Designing a minibinder against the metalloprotease VDBG_01143

Our target is VDBG_01143, an extracellular metalloprotease from the Sordariomycetes fungi. The site lies mainly along one helix, where small and hydrophobic residues sit among charged ones.

Here is the target sequence, which may be a single domain of the protein: MLFKSLFVAAATAVGVSGHVAREAPRTFGCGTHEPSAEHVGMSKVLAAQEARVLESGNLTARATINVNVYFHVVAASQTVANGYLTDKMVTDQIAVLNRDFAPHDVAFRLAGTDRTVNTGWARDSNEIAMKRALRKGTYKDLNLYTQVSLTDNALGYAYFPTSGATSGSTTFIRDGVSIKAQTVPGGSQAGFNLGKTGTHEVGHWLGLYHTFQGGCTGSGDQVSDTPAQASFSSGCPIGRDSCPGQAGLDPIHNYMDYSDDSCYEEFTPGQDARIHSFWTTYRA

And here is our 68-residue starting binder: MREKLSEEERREFFEELREEFGEEFDRVRTAEDFEAFLDKNAIEVHEANPEAYLLAGPHLEDFEPYLR

Computed backbone of the complex, before any changes:
């Protein structure tokens, strides 16, 4: 669902569809902006470098990426229902990240947890003010924010690795991952409460695009081993092939689609290489 | 951050590519050909002129006057 407009049921007088308030299939609403043309250009350079290394046959052991995580619990009150996550919920979310990224030599270490009760921040009404106040560490460190609700009712959003993230800059301050608190393991967000919203957004934080980027054209997400996909998935549509003229079924099990949490299973080897390329280029 | 190359910068970048890649670049006749050329030669073009490579990519139709 890239239609992020949520129409209120009363909007029919001006020709707006009467579909507002109808129970729609639940969808993963990612608030991560489309990558800039500059970022796509760098992905193409990295893809070419990755391909050249494979062709050379020069296989070198790579270092594990070790990410310190500063976990910021931002709540509307001191109840779990209002975003005040328990220590177990925090550590379980980190465990999910470690499980999902371990095959790709990325590890996450919980470096600190803080808790803030602030209703404006918990509703994502002052992102930069919140992040300026709370962020810790350097550009290689992950600042992970859990909030009660996010802008446009997104379940999560992130910022891509990019140049210009000097200390004090807006790029540096805003960097990180924000997720709806109830998407962590044990949360109440139906279909999206096994912690995979975190995995998906960290994928963006490490440089990956949605698998449906660019539709059915070539390697639209700039990764050669993700099958082309015309639009995002909802639920777990086994056997879906939205680009039937091209090899491969839709990658509904890939963390960078919009499937339900229980449907997600993998990043590809190409996504793995891209994560490390972006890490070396921008964050290390 | 600026969005695109100026007209003078586009002309200069086009001429650099013609000089550097010769006949391979002479075969570029459409914006689609130019995109394929830049994708194929991304490492070399980016290494030589990173800003021009990155700023040209989203505006390849602006080079169509030169693609004849």
């Amino acid at each position: 669902m890239l239609f992020k407009s949520l129409f209120v049921a009363a909007a029919t007088a001006v020709g707006v569809s009467g579909h507002v308030a109808r129970e729609a299939p639940r969808t993963f609403g990612c608030g991560t902006h489309e990558p800039s043309a500059e970022h796509v250009g760098m992905s193409k350079v990295l893809a070419a470098q990755e391909a050249r290394v494979l062709e050379s046959g020069n296989l070198t052991a790579r270092a594990t990426i070790n990410v310190n995580v500063y976990f910021h619990v931002v709540a509307a009150s001191q109840t779990v229902a209002n975003g005040y996550l328990t220590d177990k919920m925090v550590t379980d979310q980190i465990a999910v990240l470690n499980r999902d990224f371990a095959p790709h030599d990325v590890a996450f270490r919980l470096a600190g947890t803080d808790r803030t009760v602030n209703t404006g921040w918990a509703r994502d009404s002052n992102e930069i003010a919140m992040k300026r106040a709370l962020r810790k560490g350097t550009y290689k460190d992950l600042n992970l924010y859990t909030q009660v609700s996010l802008t446009d009712n997104a379940l999560g959003y992130a910022y891509f690795p990019t140049s210009g993230a000097t200390s004090g800059s807006t790029t540096f301050i805003r960097d990180g991952v924000s997720i709806k608190a109830q998407t962590v393991p044990g949360g109440s967000q139906a279909g999206f409460n096994l912690g995979k919203t975190g995995t998906h957004e960290v994928g963006h934080w490490l440089g990956l695009y949605h698998t449906f980027q660019g539709g059915c054209t070539g390697s639209g997400d700039q990764v050669s081993d993700t099958p082309a996909q015309a639009s995002f998935s909802s639920g777990c549509p086994i056997g879906r092939d939205s680009c039937p003229g091209q090899a491969g079924l839709d990658p509904i099990h890939n963390y960078m689609d919009y499937s339900d949490d229980s449907c997600y299973e993998e990043f590809t080897p190409g996504q793995d290489a891209r994560i490390h390329s972006f890490w070396t280029t921008y964050r290390a | 951050m600026r969005e695109k190359l100026s007209e003078e910068e586009r002309r200069e970048f086009f001429e650099e590519l013609r000089e550097e890649f010769g006949e391979e670049f002479d075969r570029v006749r459409t914006a689609e050909d130019f995109e394929a050329f830049l994708d194929k030669n991304a490492i070399e073009v980016h290494e030589a002129n990173p800003e021009a490579y990155l700023l040209a990519g989203p505006h390849l139709e602006d080079f169509e006057p030169y693609l004849r």

Every structure and every effect on binding here comes from computation, not from measurement.

The binder presents its third and fourth helices. On the third, A42 and H46 meet target V45, I43 lies against target A48, Q49 and R52, and acidic side chains pair with target K44 and R52. On the fourth, Y53 covers target G41 and V45. Each step makes substitutions in the best binder so far, which we call the parent.

We begin with A42L+I43L+H46L+Y53L, and predicted affinity decreases. Three of the replaced residues surround target V45, and with leucine at all four positions the binder has no reliable placement. Hydrophobicity alone seems insufficient, and we keep the starting design.

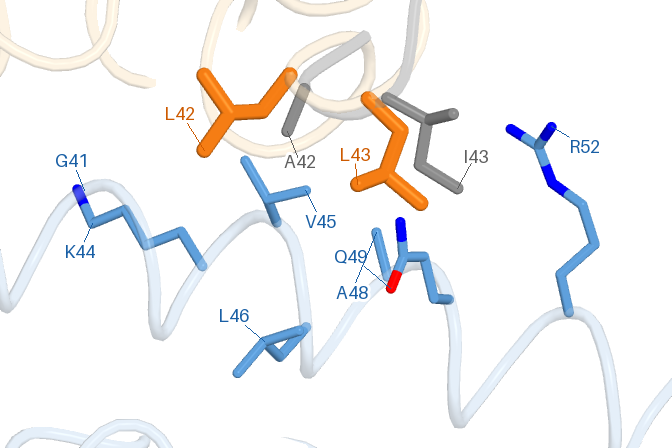
I43L and A42L are overlaid on the parent's pose near target V45, A48 and R52, with old side chains gray, new ones orange and target residues blue. Only one of the repeated predictions is pictured each time, with dashes for its possible hydrogen bonds; the text goes by what most predictions agree on, which may be fewer bonds.

Next comes Y53F alone, which also decreases predicted affinity. The ring over target G41 and V45 loses only its hydroxyl, yet the binding position becomes uncertain. The parent's contacts don't reveal why that hydroxyl matters.

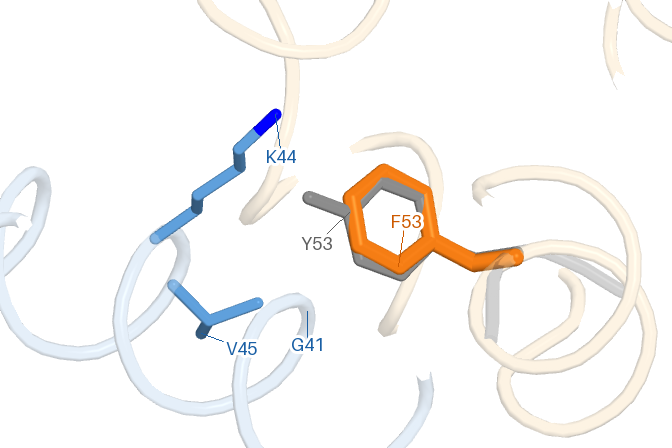
Y53F is overlaid on the parent's pose beside target G41, K44 and V45.

With I43L+H46Y, predicted affinity increases. Leucine keeps isoleucine's partners, and tyrosine, like histidine, rests on target M42 and V45, perhaps covering them better with its larger ring. Binder Y53 gains a hydrogen bond to the backbone of target G41, and binder A42 reaches target K44, although binder E35 loses its salt bridge to that lysine. We can't divide the credit, and both substitutions carry forward.

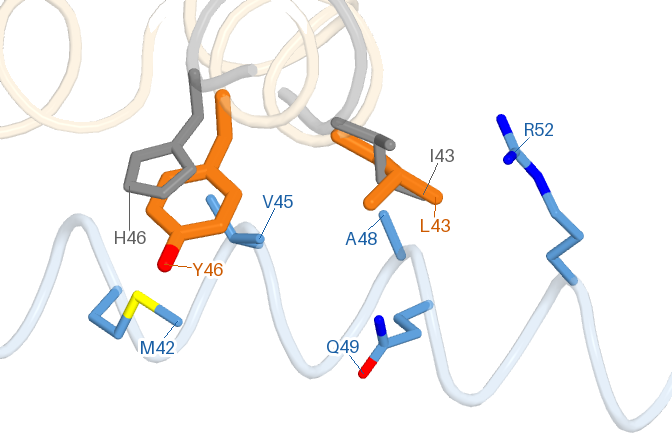
I43L and H46Y appear with target M42, V45, A48, Q49 and R52.

D39N+E47V+Y53W+L54F decreases predicted affinity sharply. It removes the charges that pair with target K44 and R52 and enlarges two side chains facing target G41. No convincing complex emerges, and either lost attraction or crowding could be responsible.

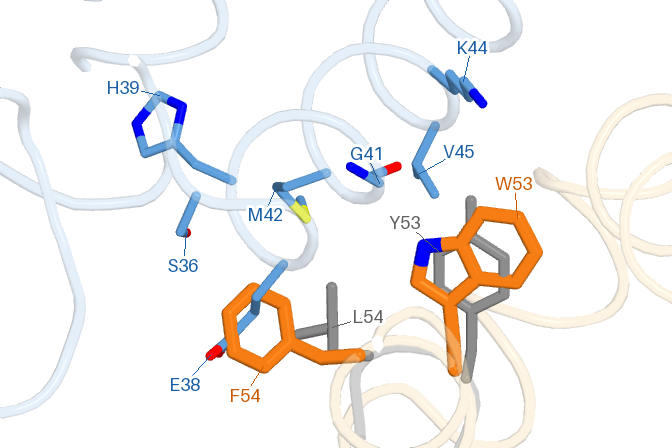
L54F and Y53W are set on the parent's pose near target G41, M42 and V45.

For M1Y+E44D+Y46I+Y53L, we see a large decrease in predicted affinity. In the parent, M1 touches target E38 and E44 only grazes target R52, while both tyrosines press on target V45. The variant can't be placed reliably. Losing both rings is a plausible cause, though the step doesn't isolate it.

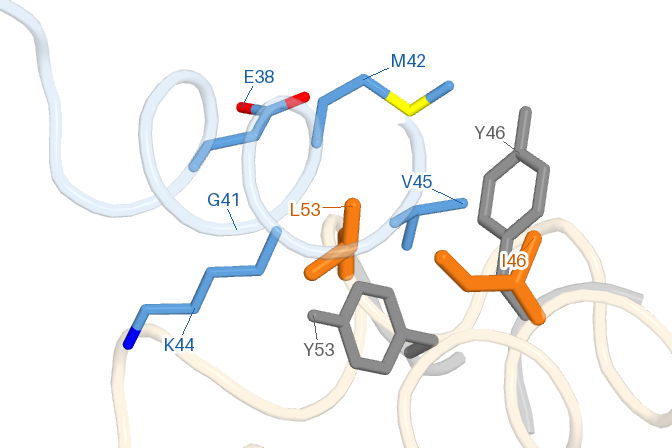
Y53L and Y46I are set on the parent's pose near target G41, M42 and V45.

Now take Y46F by itself: predicted affinity decreases. The binder is modelled in a different position, with the ring against target A24 and P25 instead of M42 and V45. The tyrosine has no evident hydrogen bond whose loss would explain the move.

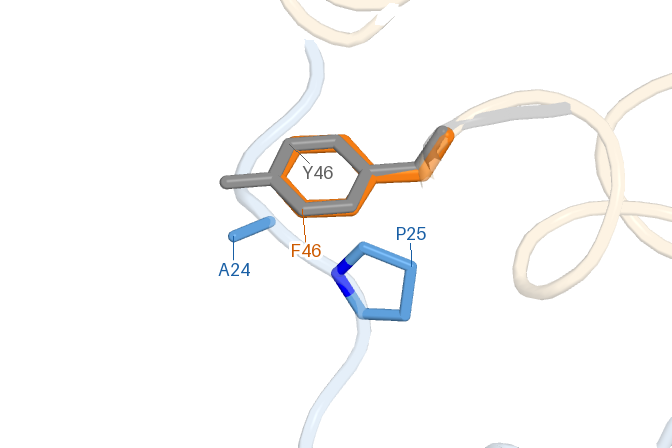
Y46F appears beside target A24 and P25, with the parent laid onto the variant's pose.

Y53F+G57V decreases predicted affinity too. Position 57, on the fourth helix, goes from having no steady partner to touching target G41 and K44, and binder E35 engages target K44 and S219. But F53 can't hydrogen bond to target G41, and binder D39 and A42 lose some packing. Those losses may outweigh the gains.

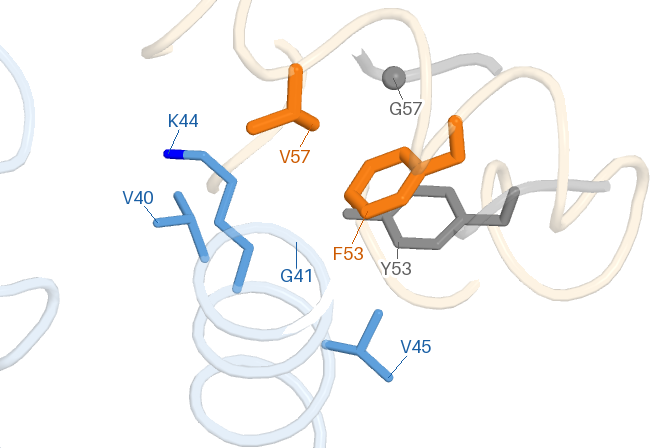
Y53F and G57V are shown with target V40, G41, K44 and V45.

At N41Y, on the binder's third helix, predicted affinity decreases steeply. The asparagine has no lasting contact with the target, and the variant has no dependable pose, so the contacts leave this one unexplained.

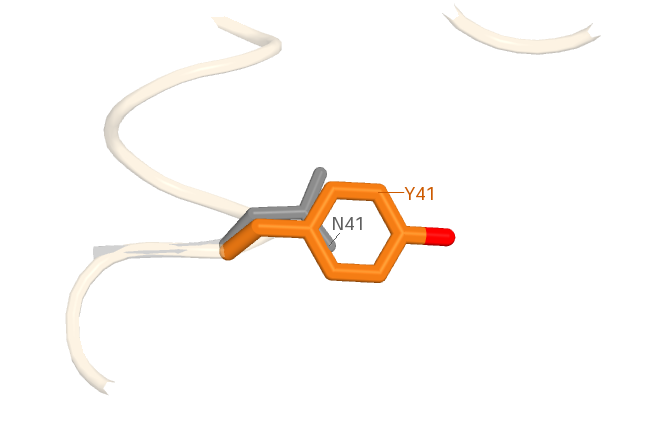
N41Y is overlaid on the parent's pose, with no target residue near enough to draw.

When we make Y46F+Y53F, predicted affinity decreases. Both rings keep their neighbours, and binder E35 regains its salt bridge to target K44. The cost may lie in the missing hydrogen bond to target G41 and in looser packing, as binder A42 and L43 let go of target V45 and A48, respectively.

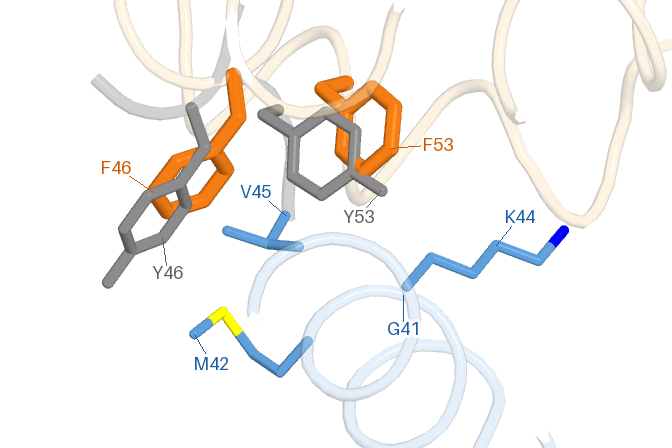
Y53F and Y46F appear with target G41, M42, K44 and V45.

A42Q+Y53R brings a large decrease in predicted affinity. A compact alanine and an aromatic ring, both against target V45, become long polar side chains, which probably suit that hydrophobic spot poorly. The model finds no clear way to seat the binder.

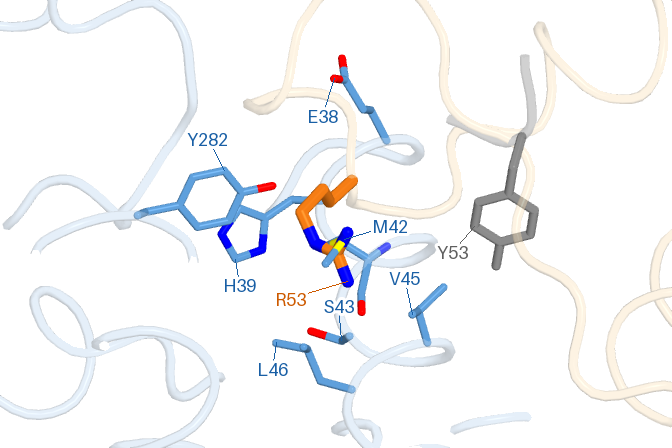
Y53R is overlaid on the parent's pose near target E38, M42 and V45.

With L43M+Y46F, predicted affinity again decreases greatly. Flexible methionine replaces the leucine against target A48, Q49 and R52, and the pose becomes uncertain. Since Y46F alone costs less, methionine probably adds to the damage.

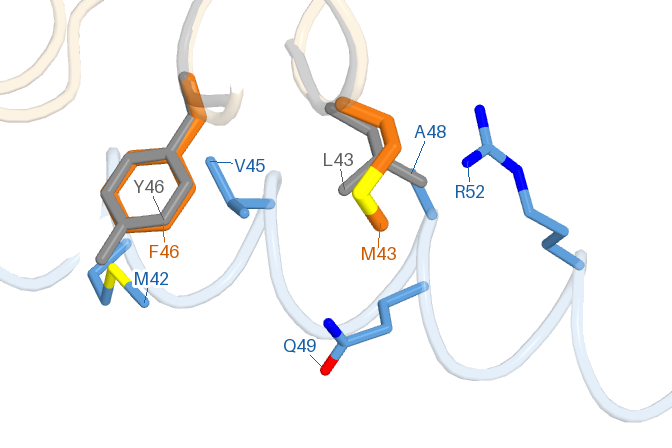
L43M and Y46F are set on the parent's pose beside target M42, V45, A48 and R52.

Then comes E44S+L54V, and predicted affinity decreases sharply. The parent's E44 only brushes target R52, while L54 sits on target G41 and M42. We have no trustworthy pose for the variant, but serine and valine both favor helices less than the residues they replace, which may unsettle the binding face.

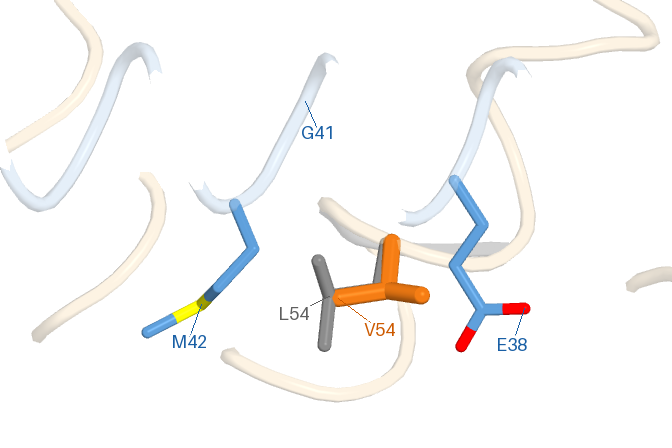
L54V is overlaid on the parent's pose beside target E38, G41 and M42.

With Y46F+G57V, predicted affinity increases. F46 stays on target M42 and V45, and V57 just reaches target A37, where glycine has no steady contact. Because Y46F alone does worse on this same parent, the valine appears to make the difference, though so faint a contact hardly explains how. This becomes our parent.

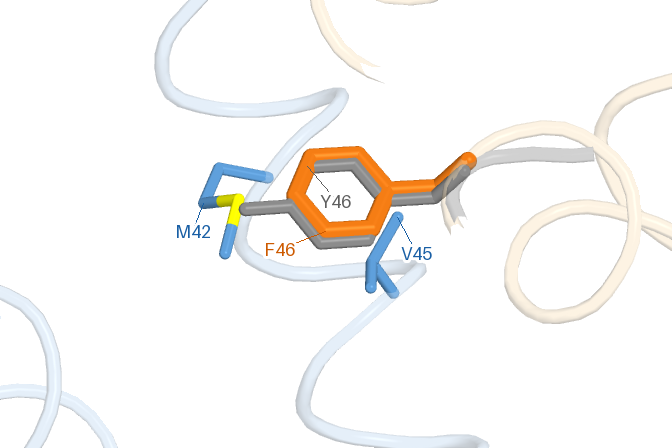
Y46F is shown with target M42 and V45.

F46Y+E47A+Y53Q+L54Y produces a steep decrease in predicted affinity. It removes an acid paired with target R52 and the ring over target G41 and V45, while adding bulk near target E38 and M42. Any of these could contribute, and there is no reliable pose to help us choose.

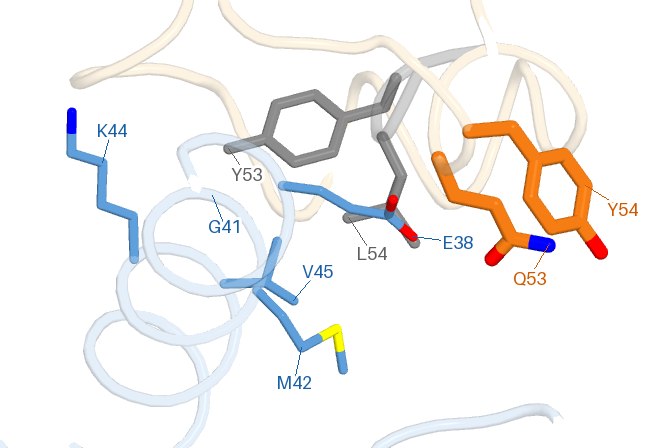
Y53Q and L54Y are set on the parent's pose near target E38, G41, M42 and V45.

P58G, on the fourth helix, increases predicted affinity. Proline rests against target A37 and E38, whereas glycine only skims them, and binder L54 also loses touch with target E38. So added contact isn't the explanation. Removing a rigid proline may let the helix settle more comfortably. We keep the glycine.

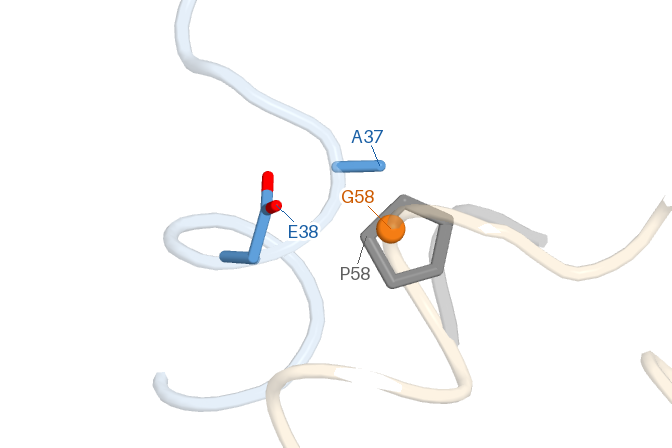
P58G appears beside target A37 and E38.

With F14I+L43I+Y53F+L54S, predicted affinity increases. The binder shifts, and position 54 trades target M42 for E38. F53 gives up the hydrogen bond but adds target K44 to its contacts with G41 and V45. I43 keeps leucine's partners, and position 14, in the first helix, still has no steady target contact.

Meanwhile, binder E35 pairs with target K44 and touches G218 in a target loop, while binder E47 loses its salt bridge to target R52. The shift may be why phenylalanine is now acceptable at 53, but no single substitution can take the credit. All four carry forward.

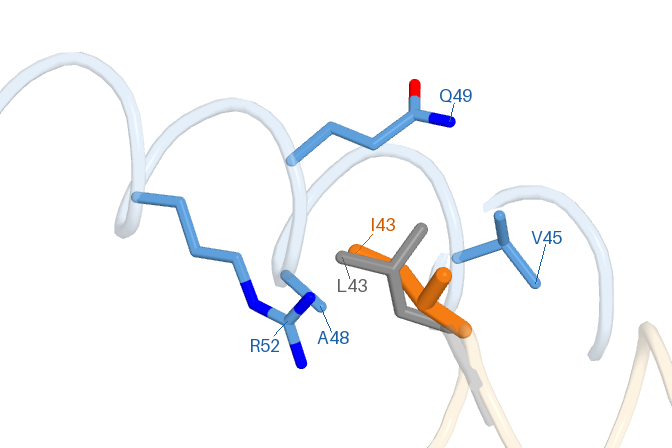
L43I is shown with target V45, A48, Q49 and R52.

For K40D+F53T, predicted affinity decreases greatly. Binder K40 makes only glancing contact with target R52, while F53 covers target G41, K44 and V45. The variant has no dependable placement. Threonine is probably too small to replace the ring, although the charge reversal may contribute, and we keep the parent.

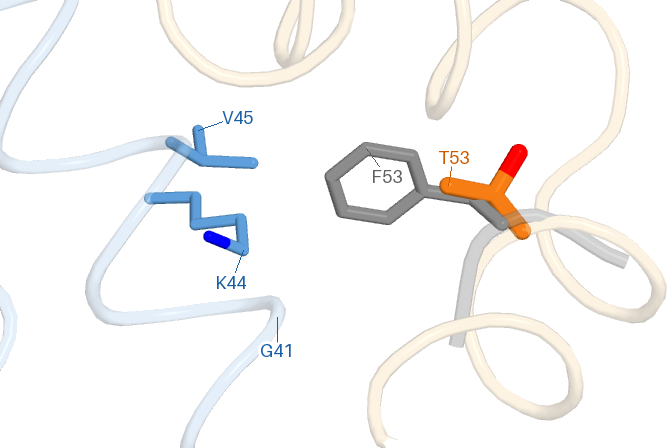
F53T is overlaid on the parent's pose beside target G41, K44 and V45.

That parent is our best design. It differs from the start by F14I+H46F+Y53F+L54S+G57V+P58G, its interface is modelled with confidence, and its predicted affinity is far higher.

Here is its sequence: MREKLSEEERREFIEELREEFGEEFDRVRTAEDFEAFLDKNAIEVFEANPEAFSLAVGHLEDFEPYLR

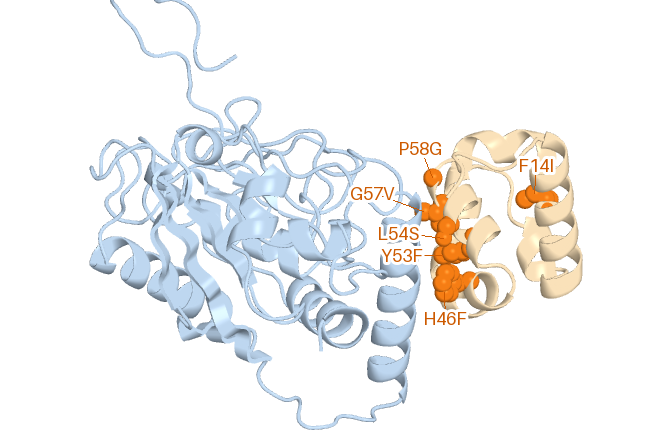
The whole final complex has the target in pale blue and the binder in pale orange, with side chains that differ from the start as orange spheres.

So what does this target want? At the centre, the predictions favor two aromatic rings: binder position 46 over target M42 and V45, and binder position 53 over target G41, where the missing side chain leaves room for a flat ring. Whether tyrosine or phenylalanine serves better depends on the rest of the binder. Beside them, the favored designs keep a small alanine at 42 and a branched isoleucine or leucine at 43.

Around that centre, they place acids against the target's positive charges. In the best design, binder E35 and D39 pair with target K44 and hydrogen bond to target S219, while binder E44 pairs with target R52. On the fourth helix, V57 covers target V40, G41 and K44, a small serine at 54 meets target E38, and glycine is favored over proline at 58.

The predictions go against tyrosine at binder position 41, and against every combination tried that removes the ring at 46 or 53, enlarges 42, or neutralizes the acids facing the target. They also favor judging substitutions in context, since one that decreases predicted affinity alone can belong to a combination that increases it.